Interviewer: What is the target?

Designer: It is a YbjN domain-containing protein from Bacillaceae, possibly a single domain of it. The binder is a minibinder of 71 residues.

Interviewer: These are the sequences we begin with.

Target: MTITAVTQNINAFRNHLQAENFHMMENTNNDGSIFFSTDQRTDSGANIRLVVAFSNDYTSVDMYCFNVAQVNNPLKKDAILTLLNDLNTDYRFAKFTIENSNSITISIPLDFSETNFDPSLIMKHLFGLYNCADKEYQTFMKLIWA

Starting binder: MVPYEPPADSPYAGMTDREFAALDAYAIEYFRRRRARGAGQAEADERELLAELRAELGDEAFEVVYRRVLR

Here is the predicted structure of the unmutated complex.
């Protein structure tokens, strides 16, 4: 991906956000790569961060939904892991993971070339992450607090 | 679509744009390292990245963020 193609893809995404009136905060990492973020509360009550992170070489984006639920009780970890495995089987694109911080994250990676960058596809996946969190939140909370 | 403001009972309530950027950058870098280095380095990478986040935010803000959204 050339410098010119990188600039075009970022501007296309910025313009798409403006055209949709969807506000995300734009930031630059130390390595110069750009990410966009916003927090949301789902209808089901999850307080999440939605992030679109461009790779440093601009050949991919990683889309994240952070902080879906916290699994701080170690007695619940096995039940949660079993559920995450089932969800990862059920969803075609979304990956459900739990990290060392005990937070459930949902993510979708997407690769692209100079000719197939599509901001509307990124937004479709980002809203899909919101919907995954919204749809599954109460099940997570039942297991965590049962 | 208007900017979203987190409700008062959100773990994100009252966070500044700088605190959000630092938190997001931490999380992005964690997953990048996980992909590049594998699970065997995950604890050490997390410790290093949390120390960097603490240095960026200062101790007081870091403790609030950590308690609310990291642990």
């Amino acid at each position: 991906m050339t410098i010119t193609a990188v600039t075009q893809n970022i501007n296309a995404f910025r313009n798409h956000l403006q055209a949709e009136n969807f506000h995300m905060m734009e930031n630059t990492n130390n390595d110069g790569s750009i990410f966009f973020s916003t927090d949301q509360r789902t209808d089901s009550g999850a307080n999440i961060r939605l992030v679109v992170a461009f790779s440093n070489d601009y050949t991919s984006v990683d889309m994240y939904c952070f902080n879906v639920a916290q699994v701080n009780n170690p007695l619940k970890k096995d039940a949660i892991l079993t559920l995450l495995n089932d969800l990862n089987t059920d969803y075609r694109f979304a990956k459900f993971t739990i990290e060392n911080s005990n937070s459930i994250t949902i993510s979708i990676p997407l690769d692209f070339s100079e000719t197939n960058f599509d901001p509307s596809l990124i937004m479709k996946h980002l809203f899909g992450l919101y919907n995954c969190a919204d749809k599954e939140y109460q099940t997570f909370m039942k297991l965590i607090w049962a | 679509m208007v900017p979203y403001e987190p409700p008062a009972d959100s773990p994100y309530a009252g966070m500044t744009d700088r605190e959000f950027a630092a938190l997001d950058a931490y999380a992005i870098e964690y997953f990048r390292r996980r992909r590049a280095r594998g699970a065997g380095q995950a604890e050490a990478d997390e410790r290093e990245l949390l120390a960097e986040l603490r240095a960026e935010l200062g101790d007081e803000a870091f403790e609030v963020v950590y308690r609310r959204v990291l642990r």

Where is the site?

Designer: It lies mostly on the target's strands, where hydrophobic Phe35, Val51, Tyr64 and Phe66 mix with charged Arg49, Asp62 and Glu99. The binder lays its first helix across them, while its N-terminal loop runs past the target's Phe22 and Arg41. Every structure and binding effect here is a computer prediction, not a measurement.

Interviewer: The first step edits the binder's alanine 27 to lysine. What happens?

Designer: Predicted affinity is essentially unchanged. This first-helix position rests against the target's Phe66 with either residue, so there seems to be room for a longer side chain. We keep the starting design as the baseline.

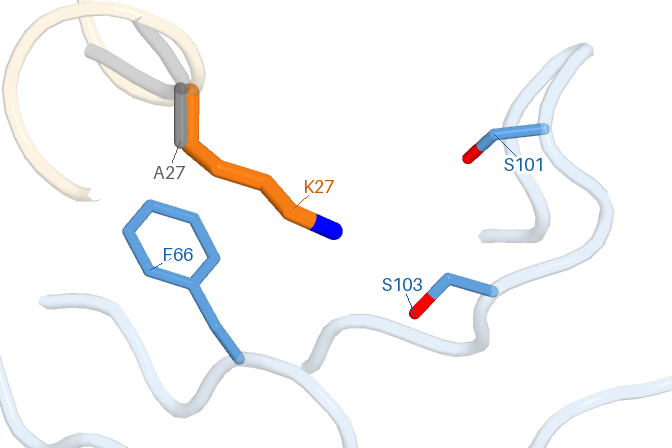
Alanine 27 to lysine near the target's Phe66, with the old side chain gray, the new one orange and target residues blue. Only one of the repeated predictions is pictured each time, with dashes for its possible hydrogen bonds; some don't hold up in repeat predictions, and the text doesn't count them.

Interviewer: And phenylalanine 31 to arginine?

Designer: That is predicted to impair binding severely. Phe31, on the same helix, nestles among the target's Tyr64, Phe66, Glu99 and Thr105. With arginine there is no reliable placement of the binder. A charge probably suits this largely aromatic patch poorly, even with Glu99 nearby.

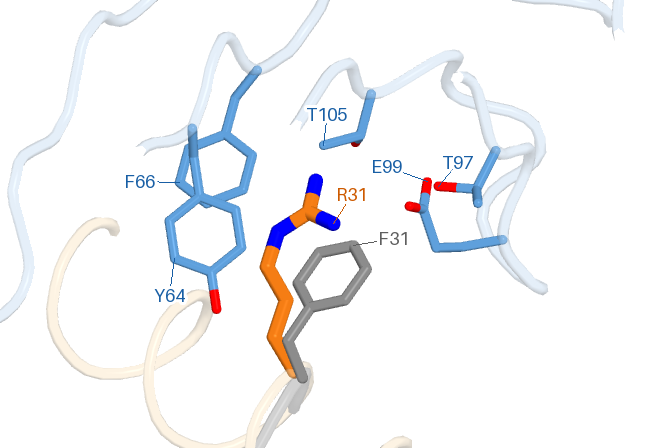
Phenylalanine 31 to arginine, overlaid on the earlier pose, with the target's Tyr64, Phe66 and Glu99.

Interviewer: What about tyrosine 12 to glutamate?

Designer: Predicted affinity decreases. From the binder's loop, Tyr12 lies against the target's Asn47, Ile48, Arg49 and Asn67, whereas glutamate finds no lasting partner. The binder's Tyr4, Pro7 and Asp9 also lose interactions with the target's Arg41, suggesting that the ring steadies the whole loop.

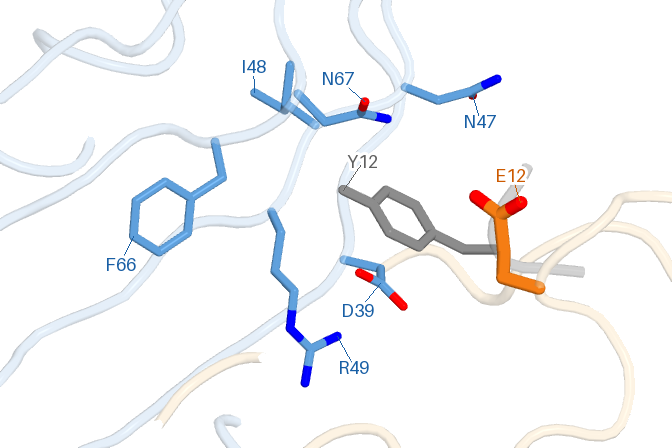
Tyrosine 12 to glutamate beside the target's Asn47, Ile48, Arg49 and Asn67.

Interviewer: How does arginine 35 to tyrosine fare?

Designer: Predicted affinity falls sharply. Arg35, in the first helix, forms a salt bridge with the target's Asp62, although it also sits near the like charge of Lys95. Tyrosine hydrogen bonds to that lysine but gives up the bridge, which appears to be worth much more.

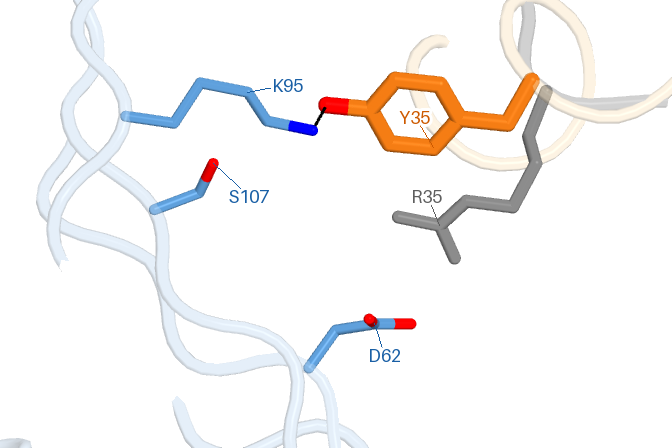
Arginine 35 to tyrosine near the target's Asp62 and Lys95.

Interviewer: What does aspartate 9 to valine do?

Designer: It leaves predicted binding about the same. The loop's Asp9 pairs with the target's Arg41, and valine makes no consistent contact. This salt bridge looks dispensable, perhaps because water competes for it.

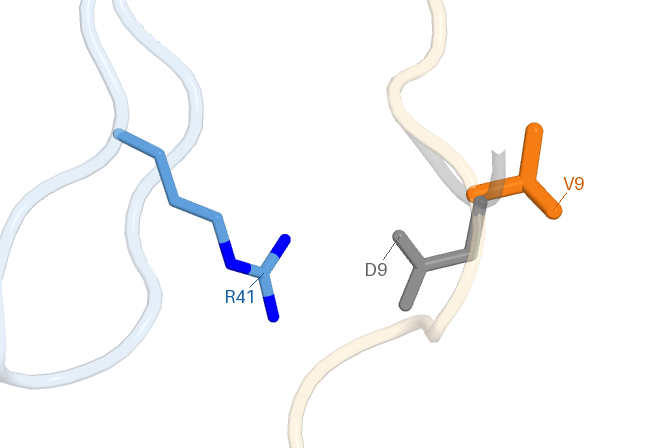
Aspartate 9 to valine beside the target's Arg41.

Interviewer: And methionine 1 to arginine?

Designer: The edit is predicted to impair binding greatly. Met1, at the tip of the loop, leans on the target's Phe22, and the arginine variant yields no dependable pose. That suggests a preference for a nonpolar side chain, though the contact alone hardly explains so large an effect.

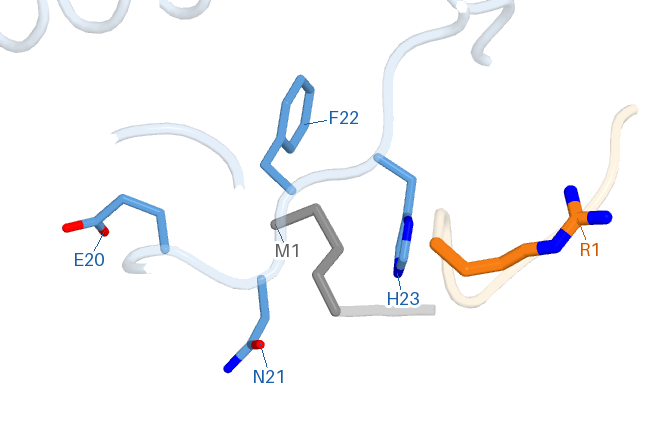
Methionine 1 to arginine, overlaid on the earlier pose, near the target's Phe22 and His23.

Interviewer: What comes of phenylalanine 31 to methionine?

Designer: It is predicted to improve binding. Methionine keeps the contacts with the target's Tyr64, Phe66 and Glu99, while losing Thr105. The gain evidently isn't from extra contacts; a flexible, still hydrophobic chain may simply fit better than a rigid ring. Met31 joins the baseline.

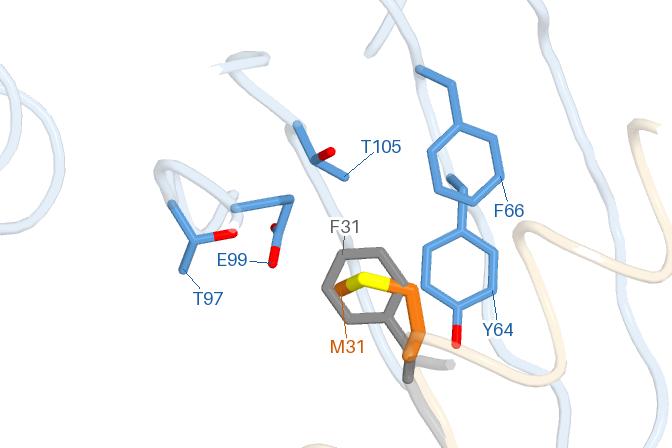
Phenylalanine 31 to methionine among the target's Tyr64, Phe66, Glu99 and Thr105.

Interviewer: From there, methionine 31 to aspartate?

Designer: Predicted affinity decreases steeply. Aspartate hydrogen bonds to the target's Tyr64, but it loses the packing on Phe66 and brings a negative charge close to Asp62 and Glu99. Repulsion probably contributes, yet arginine also fares badly, so the broader inference is that this spot prefers an uncharged, hydrophobic residue.

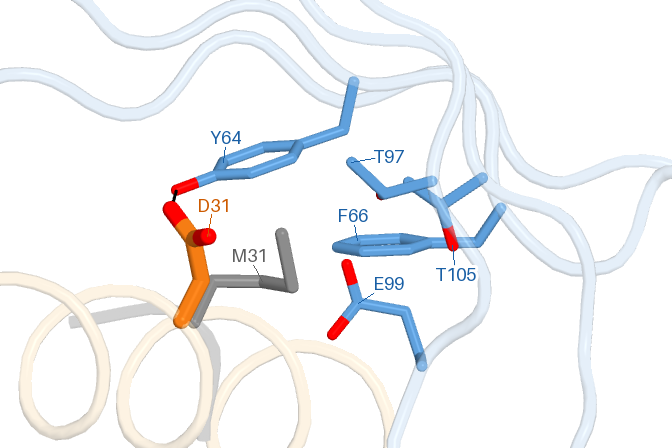
Methionine 31 to aspartate near the target's Tyr64, Phe66 and Glu99.

Interviewer: How about arginine 35 to lysine?

Designer: Predicted binding holds steady. Lysine preserves the salt bridge to the target's Asp62. Set beside the tyrosine result, this implies that positive charge matters more than arginine's particular shape. The baseline retains Arg35.

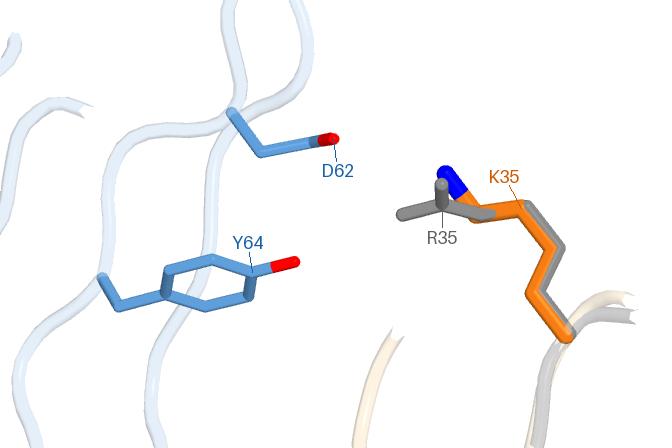
Arginine 35 to lysine beside the target's Asp62 and Tyr64.

Interviewer: And phenylalanine 20 to leucine?

Designer: Predicted affinity increases. Both residues pack from the first helix against the target's Arg49. Meanwhile the binder's Tyr12 trades a contact with Asn47 for one with Asn67. The smaller leucine may let helix and loop settle differently, but the contacts give no clear cause. Leu20 is carried forward with Met31.

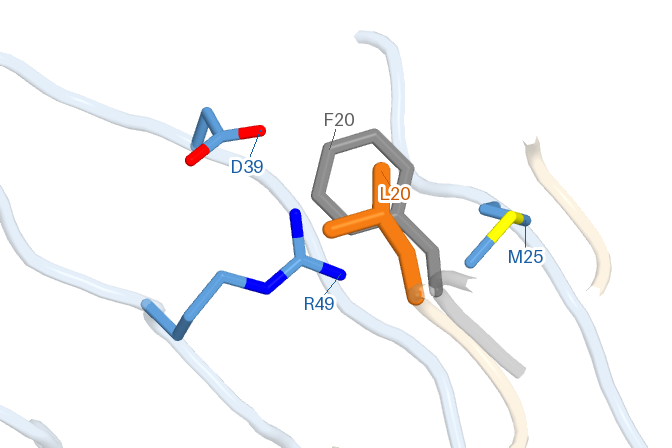
Phenylalanine 20 to leucine near the target's Met25, Asp39 and Arg49.

Interviewer: What is the effect of alanine 25 to arginine?

Designer: There is no appreciable change in predicted affinity. Ala25, in the first helix, touches the target's Phe35. Arginine keeps that contact, reaches Asn29 and hydrogen bonds to the backbone of Thr28. Immobilizing such a long chain may cost as much as those additions give.

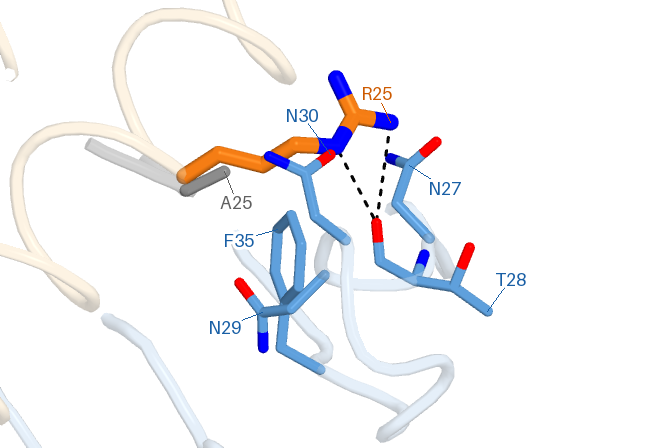
Alanine 25 to arginine beside the target's Thr28, Asn29 and Phe35.

Interviewer: And alanine 25 to valine?

Designer: Binding is predicted to stay level. Valine also meets the target's Phe35, and the binder's Glu29 picks up a hydrogen bond to the target's Asn29. The position seems tolerant of quite different side chains, and alanine stays.

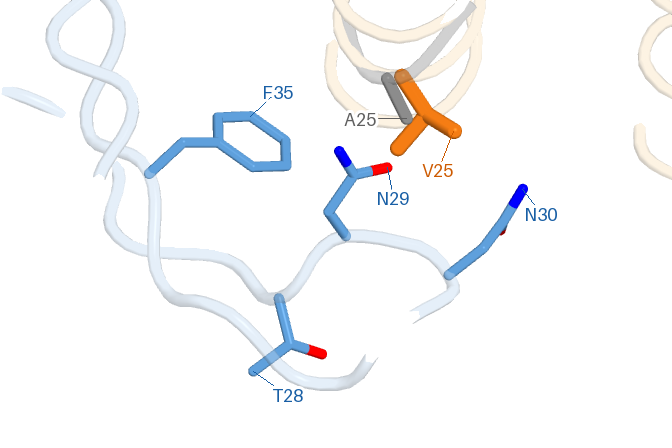
Alanine 25 to valine near the target's Asn29 and Phe35.

Interviewer: What about alanine 42 to serine?

Designer: Predicted affinity hardly moves. Ala42, in the second helix, only grazes the target's Asn100, and serine hydrogen bonds to it. At the edge of the interface, that bond may merely replace one to water.

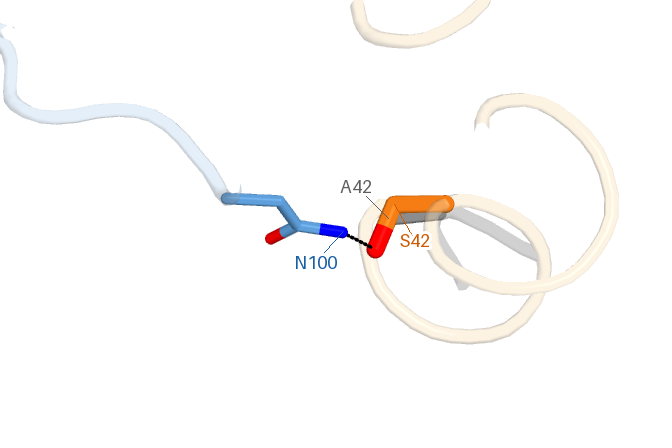
Alanine 42 to serine beside the target's Asn100.

Interviewer: How does arginine 32 to lysine turn out?

Designer: It is predicted to be neutral for binding. From the first helix, Arg32 forms a salt bridge with the target's Asp31 and a hydrogen bond to the backbone of Phe54. Lysine keeps only the bridge, so the backbone bond appears optional.

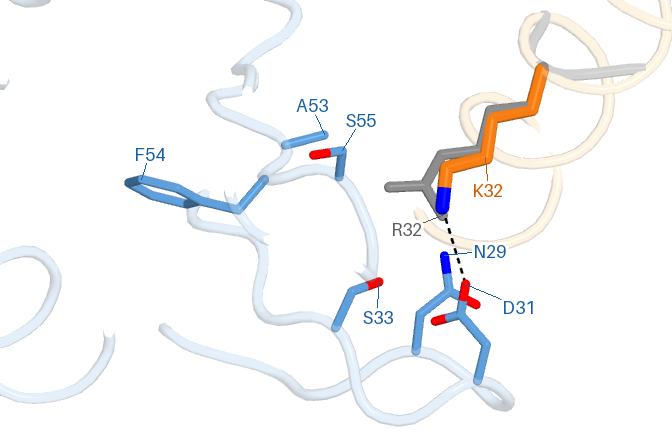
Arginine 32 to lysine near the target's Asp31 and Phe54.

Interviewer: And glutamate 46 to aspartate?

Designer: Predicted binding is much as before. Glu46, in the second helix, rests on the target's Asn100, which the shorter aspartate scarcely reaches. That contact seems to contribute little.

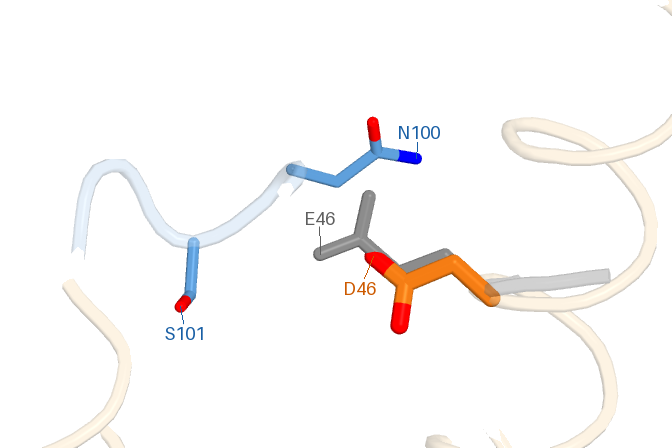
Glutamate 46 to aspartate beside the target's Asn100 and Ser101.

Interviewer: What happens with arginine 34 to glutamine?

Designer: Predicted affinity drops a long way. Arg34, in the first helix, just brushes the target's Asn100, and glutamine has no stable contact. The binder's Tyr12 also leaves the target's Asp39. These small changes don't account for the loss. Arginine might offer attraction to the target's Glu99 or support the binder's own fold, but that is conjecture.

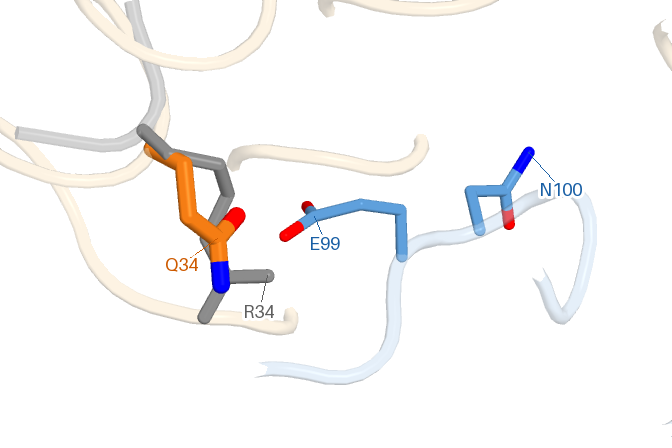
Arginine 34 to glutamine near the target's Glu99 and Asn100.

Interviewer: And alanine 27 to phenylalanine?

Designer: Predicted affinity is about equal to the baseline's. The ring contacts the target's Phe66, as alanine does. The binder's Ile28 now touches Phe66 too, while Met31 loses it, so the extra bulk seems to redistribute packing without any net benefit.

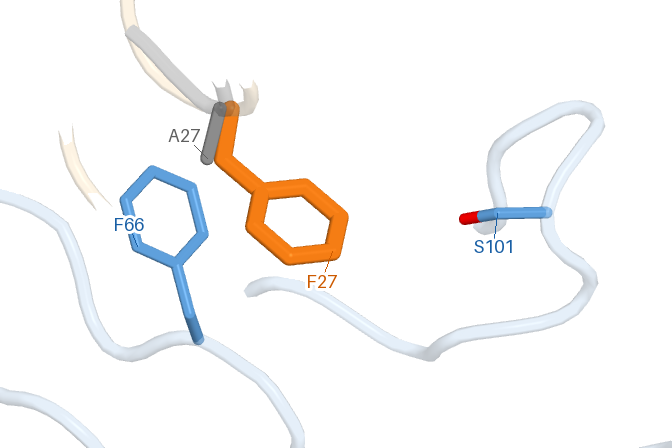
Alanine 27 to phenylalanine beside the target's Phe66 and Ser101.

Interviewer: What does alanine 21 to leucine give?

Designer: No real shift in binding is predicted. Ala21, in the first helix, touches the target's Asn27, and leucine extends to Met25 and Phe35 as well. The larger footprint brings no evident advantage, so the edit is not kept.

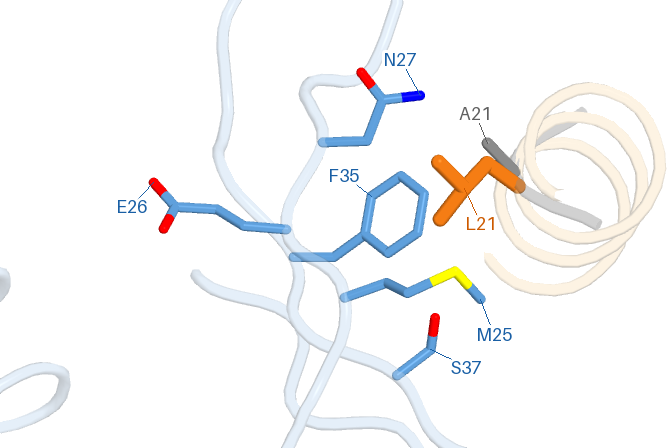
Alanine 21 to leucine among the target's Met25, Asn27 and Phe35.

Interviewer: Which design is best overall?

Designer: The baseline carrying phenylalanine 31 to methionine and phenylalanine 20 to leucine. Its predicted affinity is far above that of the start, and its interface is modelled with confidence.

Its sequence is: MVPYEPPADSPYAGMTDRELAALDAYAIEYMRRRRARGAGQAEADERELLAELRAELGDEAFEVVYRRVLR

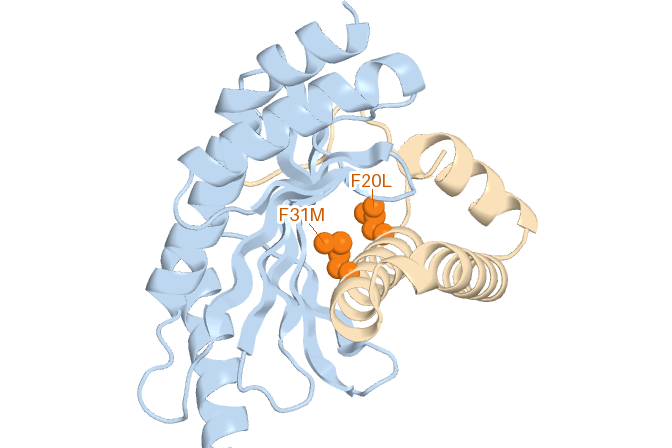
The whole final complex, with the target pale blue, the binder pale orange and the side chains that differ from the start as orange spheres.

Interviewer: So what does this target want from a binder?

Designer: The predictions favor a helix with hydrophobic side chains of moderate size. At binder position 31, against the target's Tyr64 and Phe66, methionine is preferred to phenylalanine. At position 20, against the target's Arg49, leucine is preferred. The binder's Ile28 covers the target's Phe35, Val51 and Ala53, and its Asp24 pairs with Arg49, though neither is tested by an edit.

They also favor arginine or lysine at position 35, facing the target's Asp62, and keeping Arg34, for unclear reasons. Position 32 takes either positive residue. In the binder's loop, they favor retaining Tyr12 and Met1, which in the final model lies against the target's Phe22, Gln40, Leu50, Phe127 and Tyr130.

Interviewer: And what should be avoided?

Designer: The predictions disfavor a charge of either sign at binder position 31, arginine at 1, glutamate at 12, and removing the positive charge at 34 or 35. Extra bulk at 21, 25 or 27 and an added hydrogen bond from 42 are tolerated but bring no predicted gain. On this surface, the models appear to reward fit and well-placed charge more than additional contacts.